The target is the pyocin activator PrtN family protein from Pseudomonas oryzihabitans.

Target sequence: MNTLDQLRRAFDTPTPTITQVREKFFPNLQTDKYLLRLIRAGKVQLKADKLWDSPKSPYVVHLTDLAAFLDARAGQHQAPTAAAPDAAA

Starting antibody Fv, numbered sequentially along each chain: VH: QVQLVQSGGGVVQPRRSLRLSCAASGFKFKDYNMHWVRQAPGKGLEWVAVIWGWFGLRYYADSVKGRFTVSRDNSKNTLYLQMNSLRAEDTSVYYCARSNDDPGVGAAKYYSLETWGQGTLVTVSS VL: QPVLTQPPSASGSPGQRVTISCSGSSSDAGRFRVNWYQQLPGTAPKLLIYSNNKRPSGVPDRFSGSKSGTSASLAISGLQSEDEAVYYCAAGNPSDIFTAVFGGGTKLTVL

Modelled complex:
């Protein structure tokens, strides 16, 4: 099972909010504002977009972008992409 | 009951290797992030490494990067720490630990280590 | 320079309230959740407080955590002789947000 398939099982939407992503993948971080700051600074190479052009619009992350981010980080070691960790299940 | 039972410690010479094991029971091992924490004799705790249950993610403290490898075998419910190029300063009790198991409050649980193994002493001396 | 600084020791008499501080050296340290651990002599650490102020099941409510800015605090009210232990704070590492650091530990003596 590849990373995107695992993410589709973990989220009930192709565009989870930045809060939902932070809570699962950046749990040491206390606020969305700080995660967004790290993204803007290029320290977290993840794309976050607003659903519409308004200050009240939530930031979301497309699951395809999140999958690419997770695969890039897993590939920095000789560990296989996410398909291998789920094979024993 | 959730249990972590460690093995594989001992006395080893500098620049040699050693593998630690941590056998898990009482929970769905494959779904949990697993950690290694060490404590040098008479000193404080030092976080060492984490391996995620999903996605193949592994992270290391700077003090062990390039020398230690964390891994897991989900078919055996076992966590491993491969320690290469050992140094005297690696002498410690090594603990394995599991994160808190409330995934609905996920952000609060990463690196909050609720279940710990009994510890395994590794002594690196000539 | 340690990322998380704790006083090396603290003391109190039975029934008293003591506090143990945990201070981040980085301005970003206030952006991370803080956990607290108790380590009784000769034993593995035990999670006492997570996410700044939450208690796991089985931890008495006389243990409480708080956080303000880059500083966190563990408070122990109604101090008991079995509370004599080393207490560690822990948080995410500002230099690598996927890793963690512990404070140096505070040895609590019950007088």
């Amino acid at each position: 099972m590849n990373t995107l398939d695992q993410l589709r099982r973990a989220f009930d939407t192709p565009t989870p909010t930045i809060t939902q992503v932070r809570e699962k993948f950046f749990p040491n971080l206390q606020t969305d504002k700080y995660l967004l700051r790290l993204i803007r600074a290029g320290k977290v190479q993840l794309k976050a977009d607003k659903l519409w052009d308004s200050p009240k619009s939530p930031y979301v992350v497309h699951l395809t972008d999140l999958a690419a981010f997770l695969d890039a980080r897993a590939g920095q070691h000789q560990a296989p992409t996410a398909a291998a960790p789920d094979a024993a299940a | 009951q959730v249990q972590l039972v460690q093995s594989g410690g001992g006395v080893v010479q500098p620049r040699r290797s050693l593998r630690l094991s941590c056998a898990a029971s009482g929970f769905k091992f494959k779904d949990y992030n697993m950690h290694w924490v060490r404590q040098a004799p008479g000193k404080g705790l030092e976080w060492v490494a984490v391996i995620w249950g999903w996605f193949g993610l592994r992270y290391y403290a700077d003090s062990v990067k390039g020398r230690f490898t964390v891994s897991r075998d989900n078919s055996k419910n076992t966590l491993y720490l491969q320690m290469n190029s050992l140094r005297a300063e690696d002498t410690s009790v090594y603990y394995c630990a599991r994160s808190n198991d409330d995934p609905g409050v996920g952000a609060a649980k990463y690196y909050s280590l609720e279940t710990w193994g009994q510890g395994t002493l590794v002594t690196v001396s000539s | 320079q340690p990322v998380l600084t704790q006083p090396p020791s603290a003391s109190g008499s039975p029934g008293q309230r003591v506090t143990i501080s945990c201070s981040g050296s980085s301005s970003d340290a206030g952006r991370f959740r803080v956990n607290w651990y108790q380590q009784l002599p000769g034993t593995a650490p035990k999670l006492l407080i997570y996410s700044n102020n939450k208690r796991p099941s089985g931890v008495p409510d006389r243990f409480s955590g708080s956080k303000s800015g880059t500083s966190a605090s563990l408070a122990i009210s109604g101090l008991q002789s079995e509370d004599e232990a080393v207490y560690y704070c822990a948080a995410g590492n500002p230099s690598d947000i996927f890793t963690a650091v512990f404070g140096g530990g505070t040895k609590l003596t019950v007088l």

All structures and binding changes are computational predictions, unconfirmed by measurement.

## Trial 1: heavy R58→K

Heavy R58, in CDR-H2, makes a backbone hydrogen bond to target H77. Replacing it with lysine leaves predicted binding about the same, and the starting design remains the running best. K58 keeps the bond and also rests against H77, while heavy W54 gains contact with target R9. The swap probably matters little because it preserves both the charge and the backbone interaction.

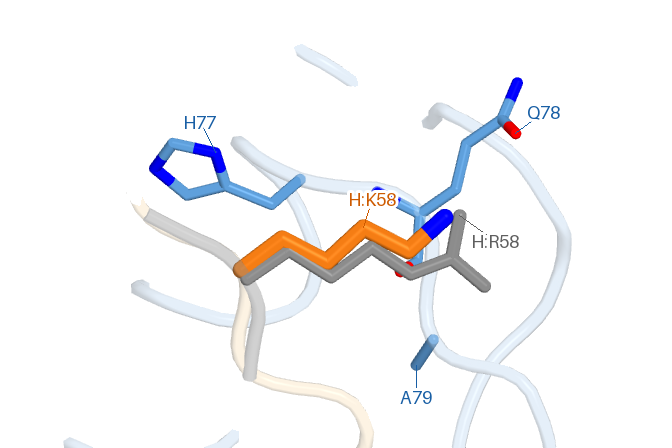
Heavy R58→K, with the old side chain in gray, the new one in orange and target H77, Q78 and A79 in blue. Dashes in these pictures mark polar contacts in a single prediction; the description keeps to bonds found in a majority of the models.

## Trial 2: heavy R58→S + heavy A107→I

This trial shortens heavy R58, the partner of target H77, and enlarges heavy A107, a CDR-H3 residue with no stable target contact. The pair is predicted to diminish binding and is dropped. S58 loses the hydrogen bond, I107 packs against target K24 and F25, and heavy Y59 meets target R73 in a shifted pose. The added packing apparently fails to compensate, though neither edit can be singled out.

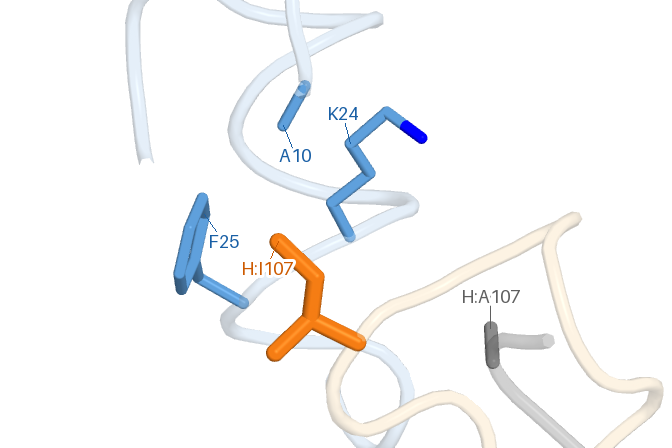
Heavy A107→I near target A10, K24 and F25, with the old binder laid onto the new pose.

## Trial 3: light G92→A

Light G92, in CDR-L3, only grazes target N28. Alanine here is predicted to diminish binding greatly, so glycine stays. The variant cannot be placed reliably on the target. The loop may need glycine's small size or backbone freedom, since the marginal contact alone does not explain the loss.

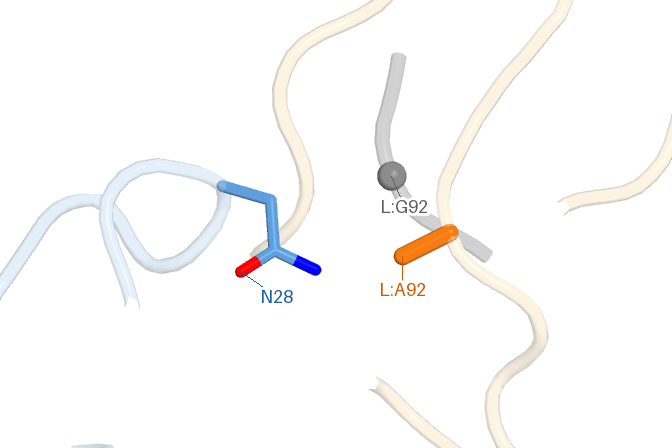
Light G92→A beside target N28.

## Trial 4: heavy F55→P + light F32→I

Heavy F55, in CDR-H2, lies against the target's helical residues T3, Q6, L7, F25 and L70. Light F32, in CDR-L1, covers target N28, L29 and Y34. Together the edits are predicted to diminish binding sharply, and neither is kept. No dependable pose emerges. Losing aromatic packing at both sites is a likely cause, and proline may also distort CDR-H2, but the effects cannot be separated.

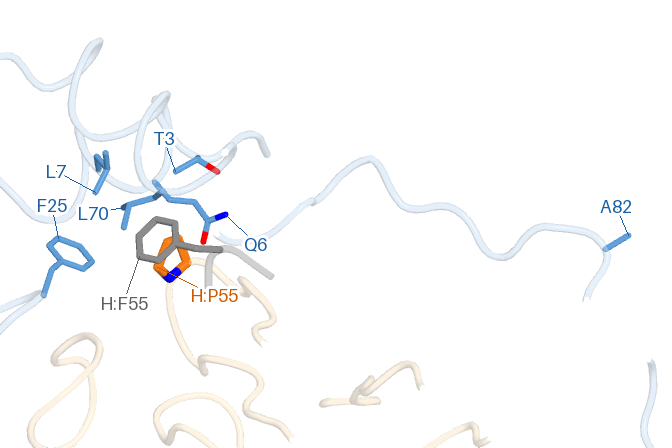
Heavy F55→P among target T3, Q6, L7, F25 and L70.

## Trial 5: heavy Y59→H

Heavy Y59, in CDR-H2, has only a glancing contact with target R73. With histidine, predicted binding is essentially unchanged, and the running best stands. H59 skirts R73 just as lightly, which suggests that neither ring contributes much at this edge of the interface.

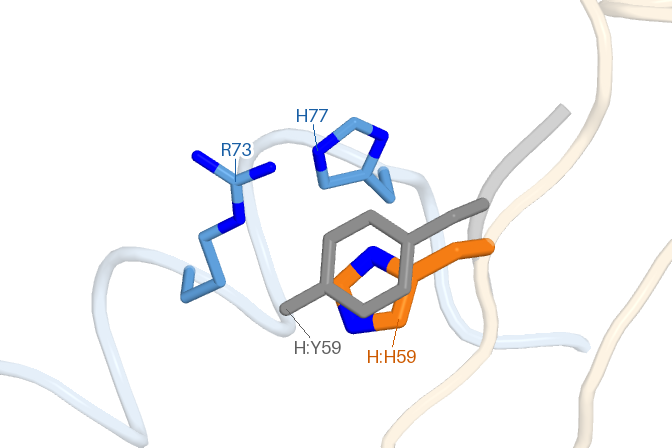
Heavy Y59→H near target R73 and H77.

## Trial 6: heavy A108→P + light G92→R

Heavy A108, in CDR-H3, brushes target P27, as light G92 does target N28. The combination is predicted to diminish binding severely and is discarded. The model gives no trustworthy placement. Since alanine alone is so costly at light 92, arginine could account for the loss, although proline in CDR-H3 may contribute.

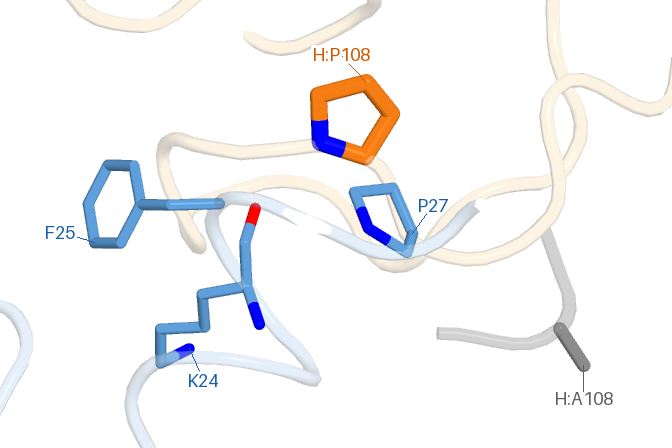
Heavy A108→P near target K24, F25 and P27, with the variant laid onto the earlier design's pose.

## Trial 7: heavy G106→E

Heavy G106, in CDR-H3, makes no consistent contact with the target. Glutamate is predicted to diminish binding and is not retained. E106 finds no partner either, but the pose moves. Heavy W54 reaches target A10 and light R31 gains a backbone hydrogen bond to target Q30, while the bonds from light R33 to target N28 and from light N52 to target Q30 disappear. The cost is probably indirect, through a change in loop shape.

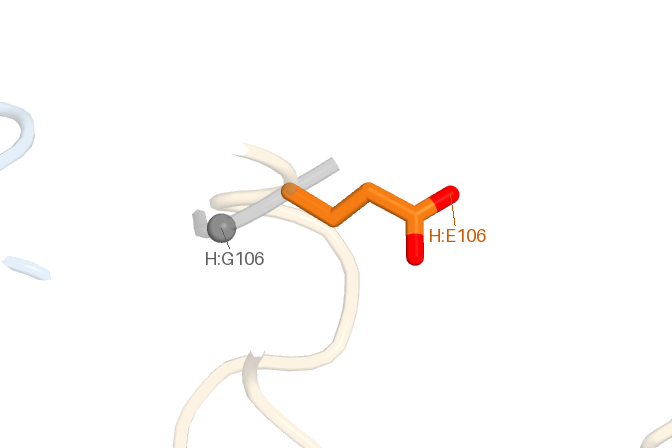
Heavy G106→E, with the old binder laid onto the new pose and no target residue close enough to draw.

## Trial 8: light R33→Y

Light R33, in CDR-L1, hydrogen-bonds to the backbone of target P27, pairs backbone to backbone with N28 and leans on Q30. It also sits near the positively charged target R22. Tyrosine is predicted to boost binding, and this variant becomes the running best. Y33 gives up the P27 bond, keeps the N28 and Q30 contacts and adds packing against target L29. Relief of charge repulsion and the ring's fit against leucine likely outweigh the lost bond.

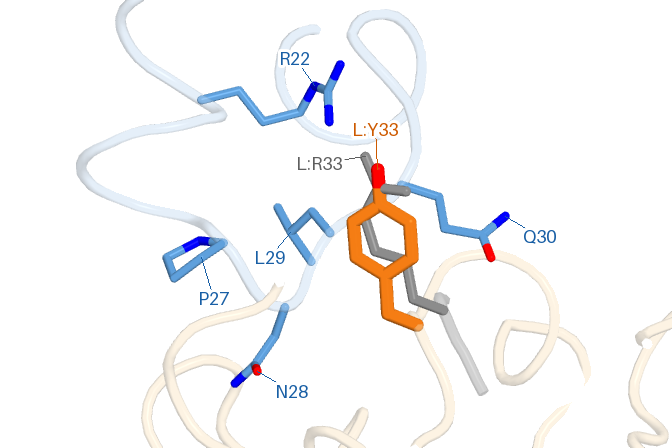
Light R33→Y with target R22, P27, N28, L29 and Q30.

## Trial 9: heavy Y111→W

Heavy Y111, in CDR-H3, rests on target N28. Tryptophan has no appreciable effect on predicted binding, so tyrosine remains. W111 touches the same residue and gains no other partner, suggesting that the larger ring has little extra surface to cover.

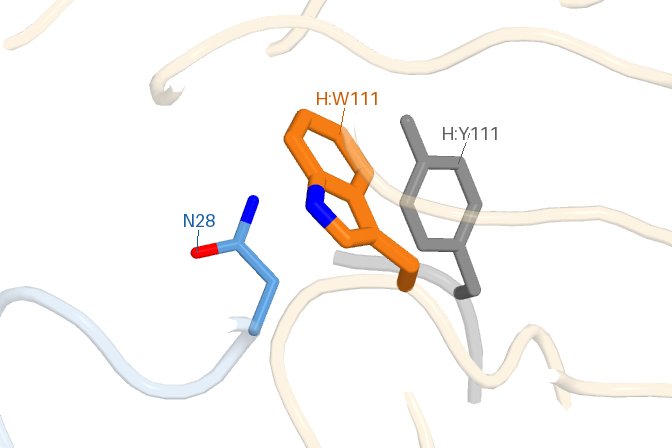
Heavy Y111→W beside target N28.

## Trial 10: light F32→T

Light F32, which contacts target N28, L29 and Y34, is now edited on its own. Threonine is predicted to diminish binding greatly, and the running best keeps phenylalanine. T32 holds only the N28 contact, and the pose shifts. A short polar side chain probably cannot span the leucine and tyrosine surfaces that the ring covers.

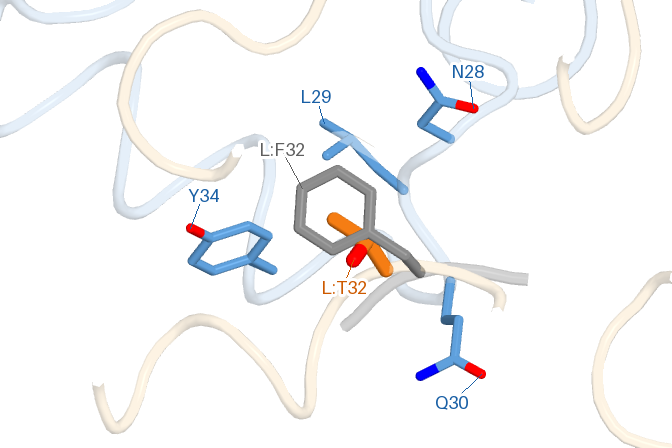
Light F32→T with target N28, L29, Q30 and Y34.

## Trial 11: light R31→Q

Light R31, in CDR-L1, shares a backbone-to-backbone hydrogen bond with target Q30 and lies against Y34, close to the like-charged target R37. The change to glutamine is predicted to boost binding and joins light Y33 in the running best. Q31 preserves the Q30 and Y34 contacts and adds a hydrogen bond to target T31. The gain plausibly comes from exchanging a repulsive charge for a polar group that finds a partner.

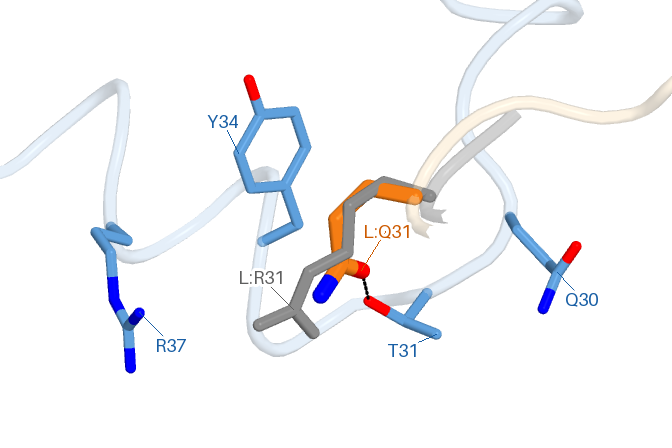
Light R31→Q with target Q30, T31, Y34 and R37.

## Trial 12: light Q31→L

Leucine replaces the newly installed light Q31, which bonds to target Q30 and T31 and touches Y34. This edit is predicted to diminish binding sharply and is set aside. L31 keeps the backbone bond and packs against target Y34 and L38, but the T31 bond is gone. Light D28 and light F32 also lose their contacts with target Y34. Neutrality alone therefore seems insufficient, and a polar side chain here may help hold the surrounding loop in place.

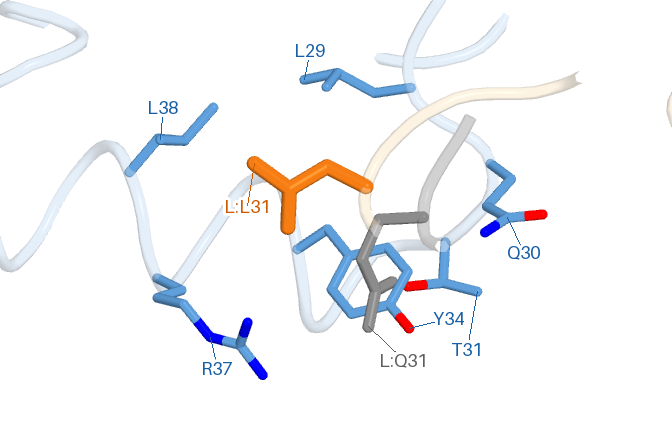
Light Q31→L among target L29, Q30, T31, Y34, R37 and L38.

## Trial 13: light G92→P

Light G92, at the fringe of target N28, becomes proline. The edit is predicted to diminish binding, leaving the running best as it is. P92 packs against N28, and heavy Y59 and Y110 reach target R73 and P27, respectively. However, light F32 loses its N28 contact, light T99 its backbone bond to N28, and light I97 its contact with target L38. As with alanine and arginine, a residue larger and less flexible than glycine appears to disturb its neighbors.

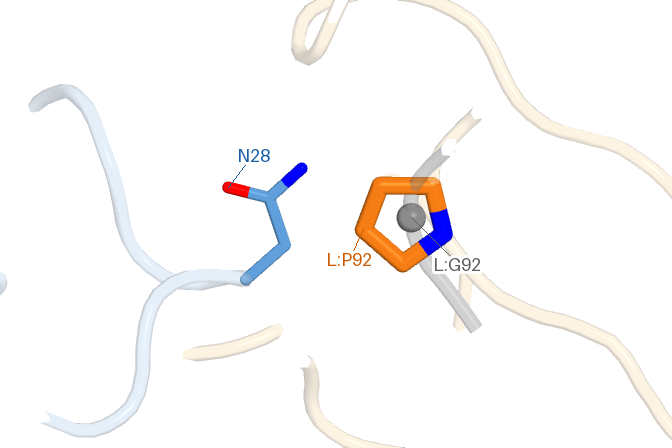
Light G92→P beside target N28.

## Trial 14: heavy G56→E

Heavy G56, in CDR-H2, only skims target A74 and Q78. Predicted binding holds about level with glutamate, and the edit is not carried forward. E56 forms no lasting target contact, so its charge probably faces solvent.

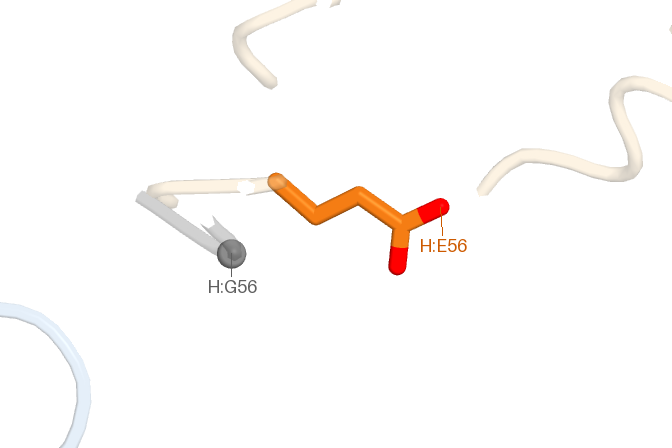
Heavy G56→E, with no target residue near enough to be shown.

## Trial 15: heavy K109→S + light Q31→H

Heavy K109, in CDR-H3, is in marginal contact with target E23 and P27, while light Q31 engages target Q30, T31 and Y34. Together the edits are predicted to boost binding, and both enter the running best. S109 grazes only P27. H31 keeps the hydrogen bonds to Q30 and T31 and packs against T31 as well as Y34. A ring that can also hydrogen-bond may suit this site, but neither edit is tested alone, so the credit cannot be assigned.

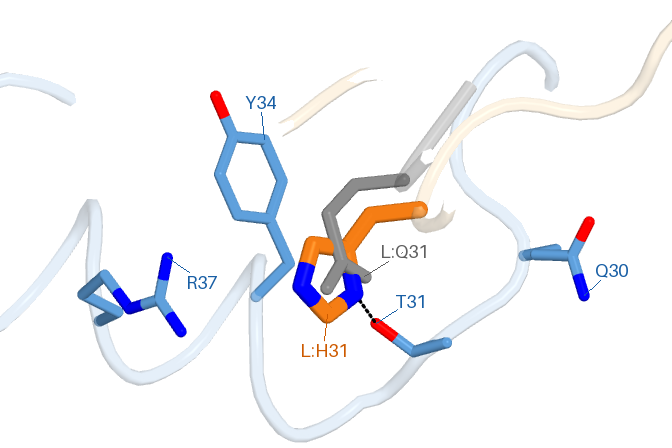
Light Q31→H with target Q30, T31, Y34 and R37.

## Trial 16: light I97→K

Light I97, in CDR-L3, sits against target F26, L29 and L38 and makes a backbone hydrogen bond to N28. Lysine is predicted to diminish binding severely and is not adopted. K97 keeps the N28 bond and touches target L38 and V44, but leaves F26 and L29. Also lost are the salt bridge from light D28 to target R37, the bond from light H31 to target T31, and the packing of heavy A107 against target F25. A charge in this hydrophobic patch likely unsettles the wider interface.

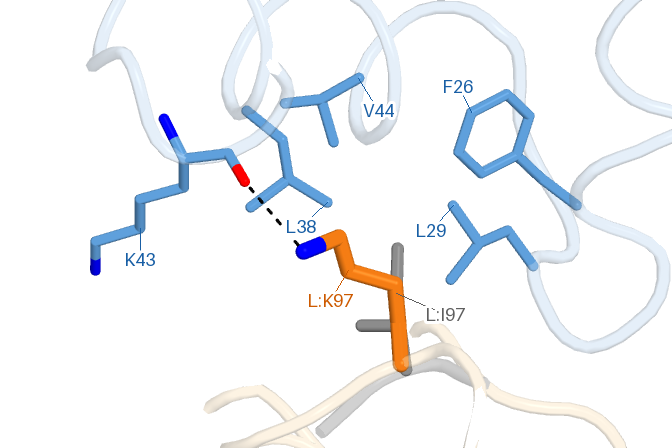
Light I97→K among target F26, L29, L38, K43 and V44.

## The resulting design

The overall best is the design from trial 15, which carries heavy K109→S + light R31→H + light R33→Y. Relative to the start, these edits are predicted to boost binding greatly, and the interface is modelled with confidence.

Final sequence: VH: QVQLVQSGGGVVQPRRSLRLSCAASGFKFKDYNMHWVRQAPGKGLEWVAVIWGWFGLRYYADSVKGRFTVSRDNSKNTLYLQMNSLRAEDTSVYYCARSNDDPGVGAASYYSLETWGQGTLVTVSS VL: QPVLTQPPSASGSPGQRVTISCSGSSSDAGHFYVNWYQQLPGTAPKLLIYSNNKRPSGVPDRFSGSKSGTSASLAISGLQSEDEAVYYCAAGNPSDIFTAVFGGGTKLTVL

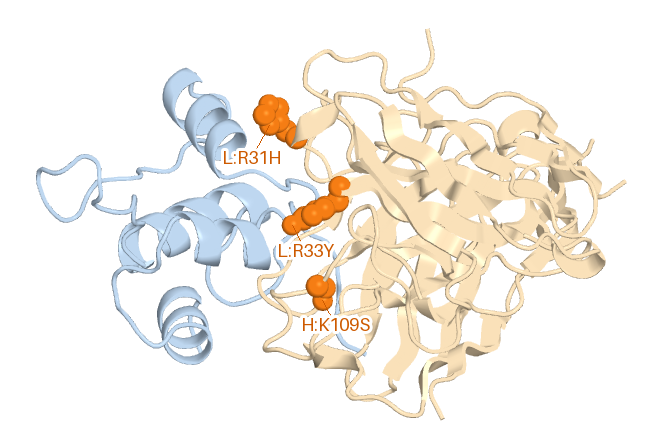
The whole final complex, with the target in pale blue, the binder in pale orange and the side chains that differ from the start as orange spheres.

## What the target wants from a binder

The predictions favor a CDR-L1 that follows the target loop from N28 to T31 and reaches Y34. Light 31 is best served by a neutral hydrogen-bonding side chain, such as histidine or glutamine, light 32 by phenylalanine and light 33 by tyrosine. Around them, light D28 bonds to target Y34 and R37, and light N52 and K67 bond to target Q30.

Hydrophobic side chains carry much of the remaining modelled interface. Light I97 covers target F26, L29 and L38, with light F98 alongside on F26 and R73. Heavy W52, W54, F55 and L57 lie against the target helices, although none is tested alone.

The predictions argue against arginine at light 31 or 33, near target R37 and R22. They also disfavor leucine at light 31, threonine at light 32, lysine at light 97, and the tested replacements of light G92 and heavy G106, which seem to matter despite having little or no target contact. Conservative edits at heavy 58, 59 and 111, and glutamate at heavy 56, offer no predicted gain.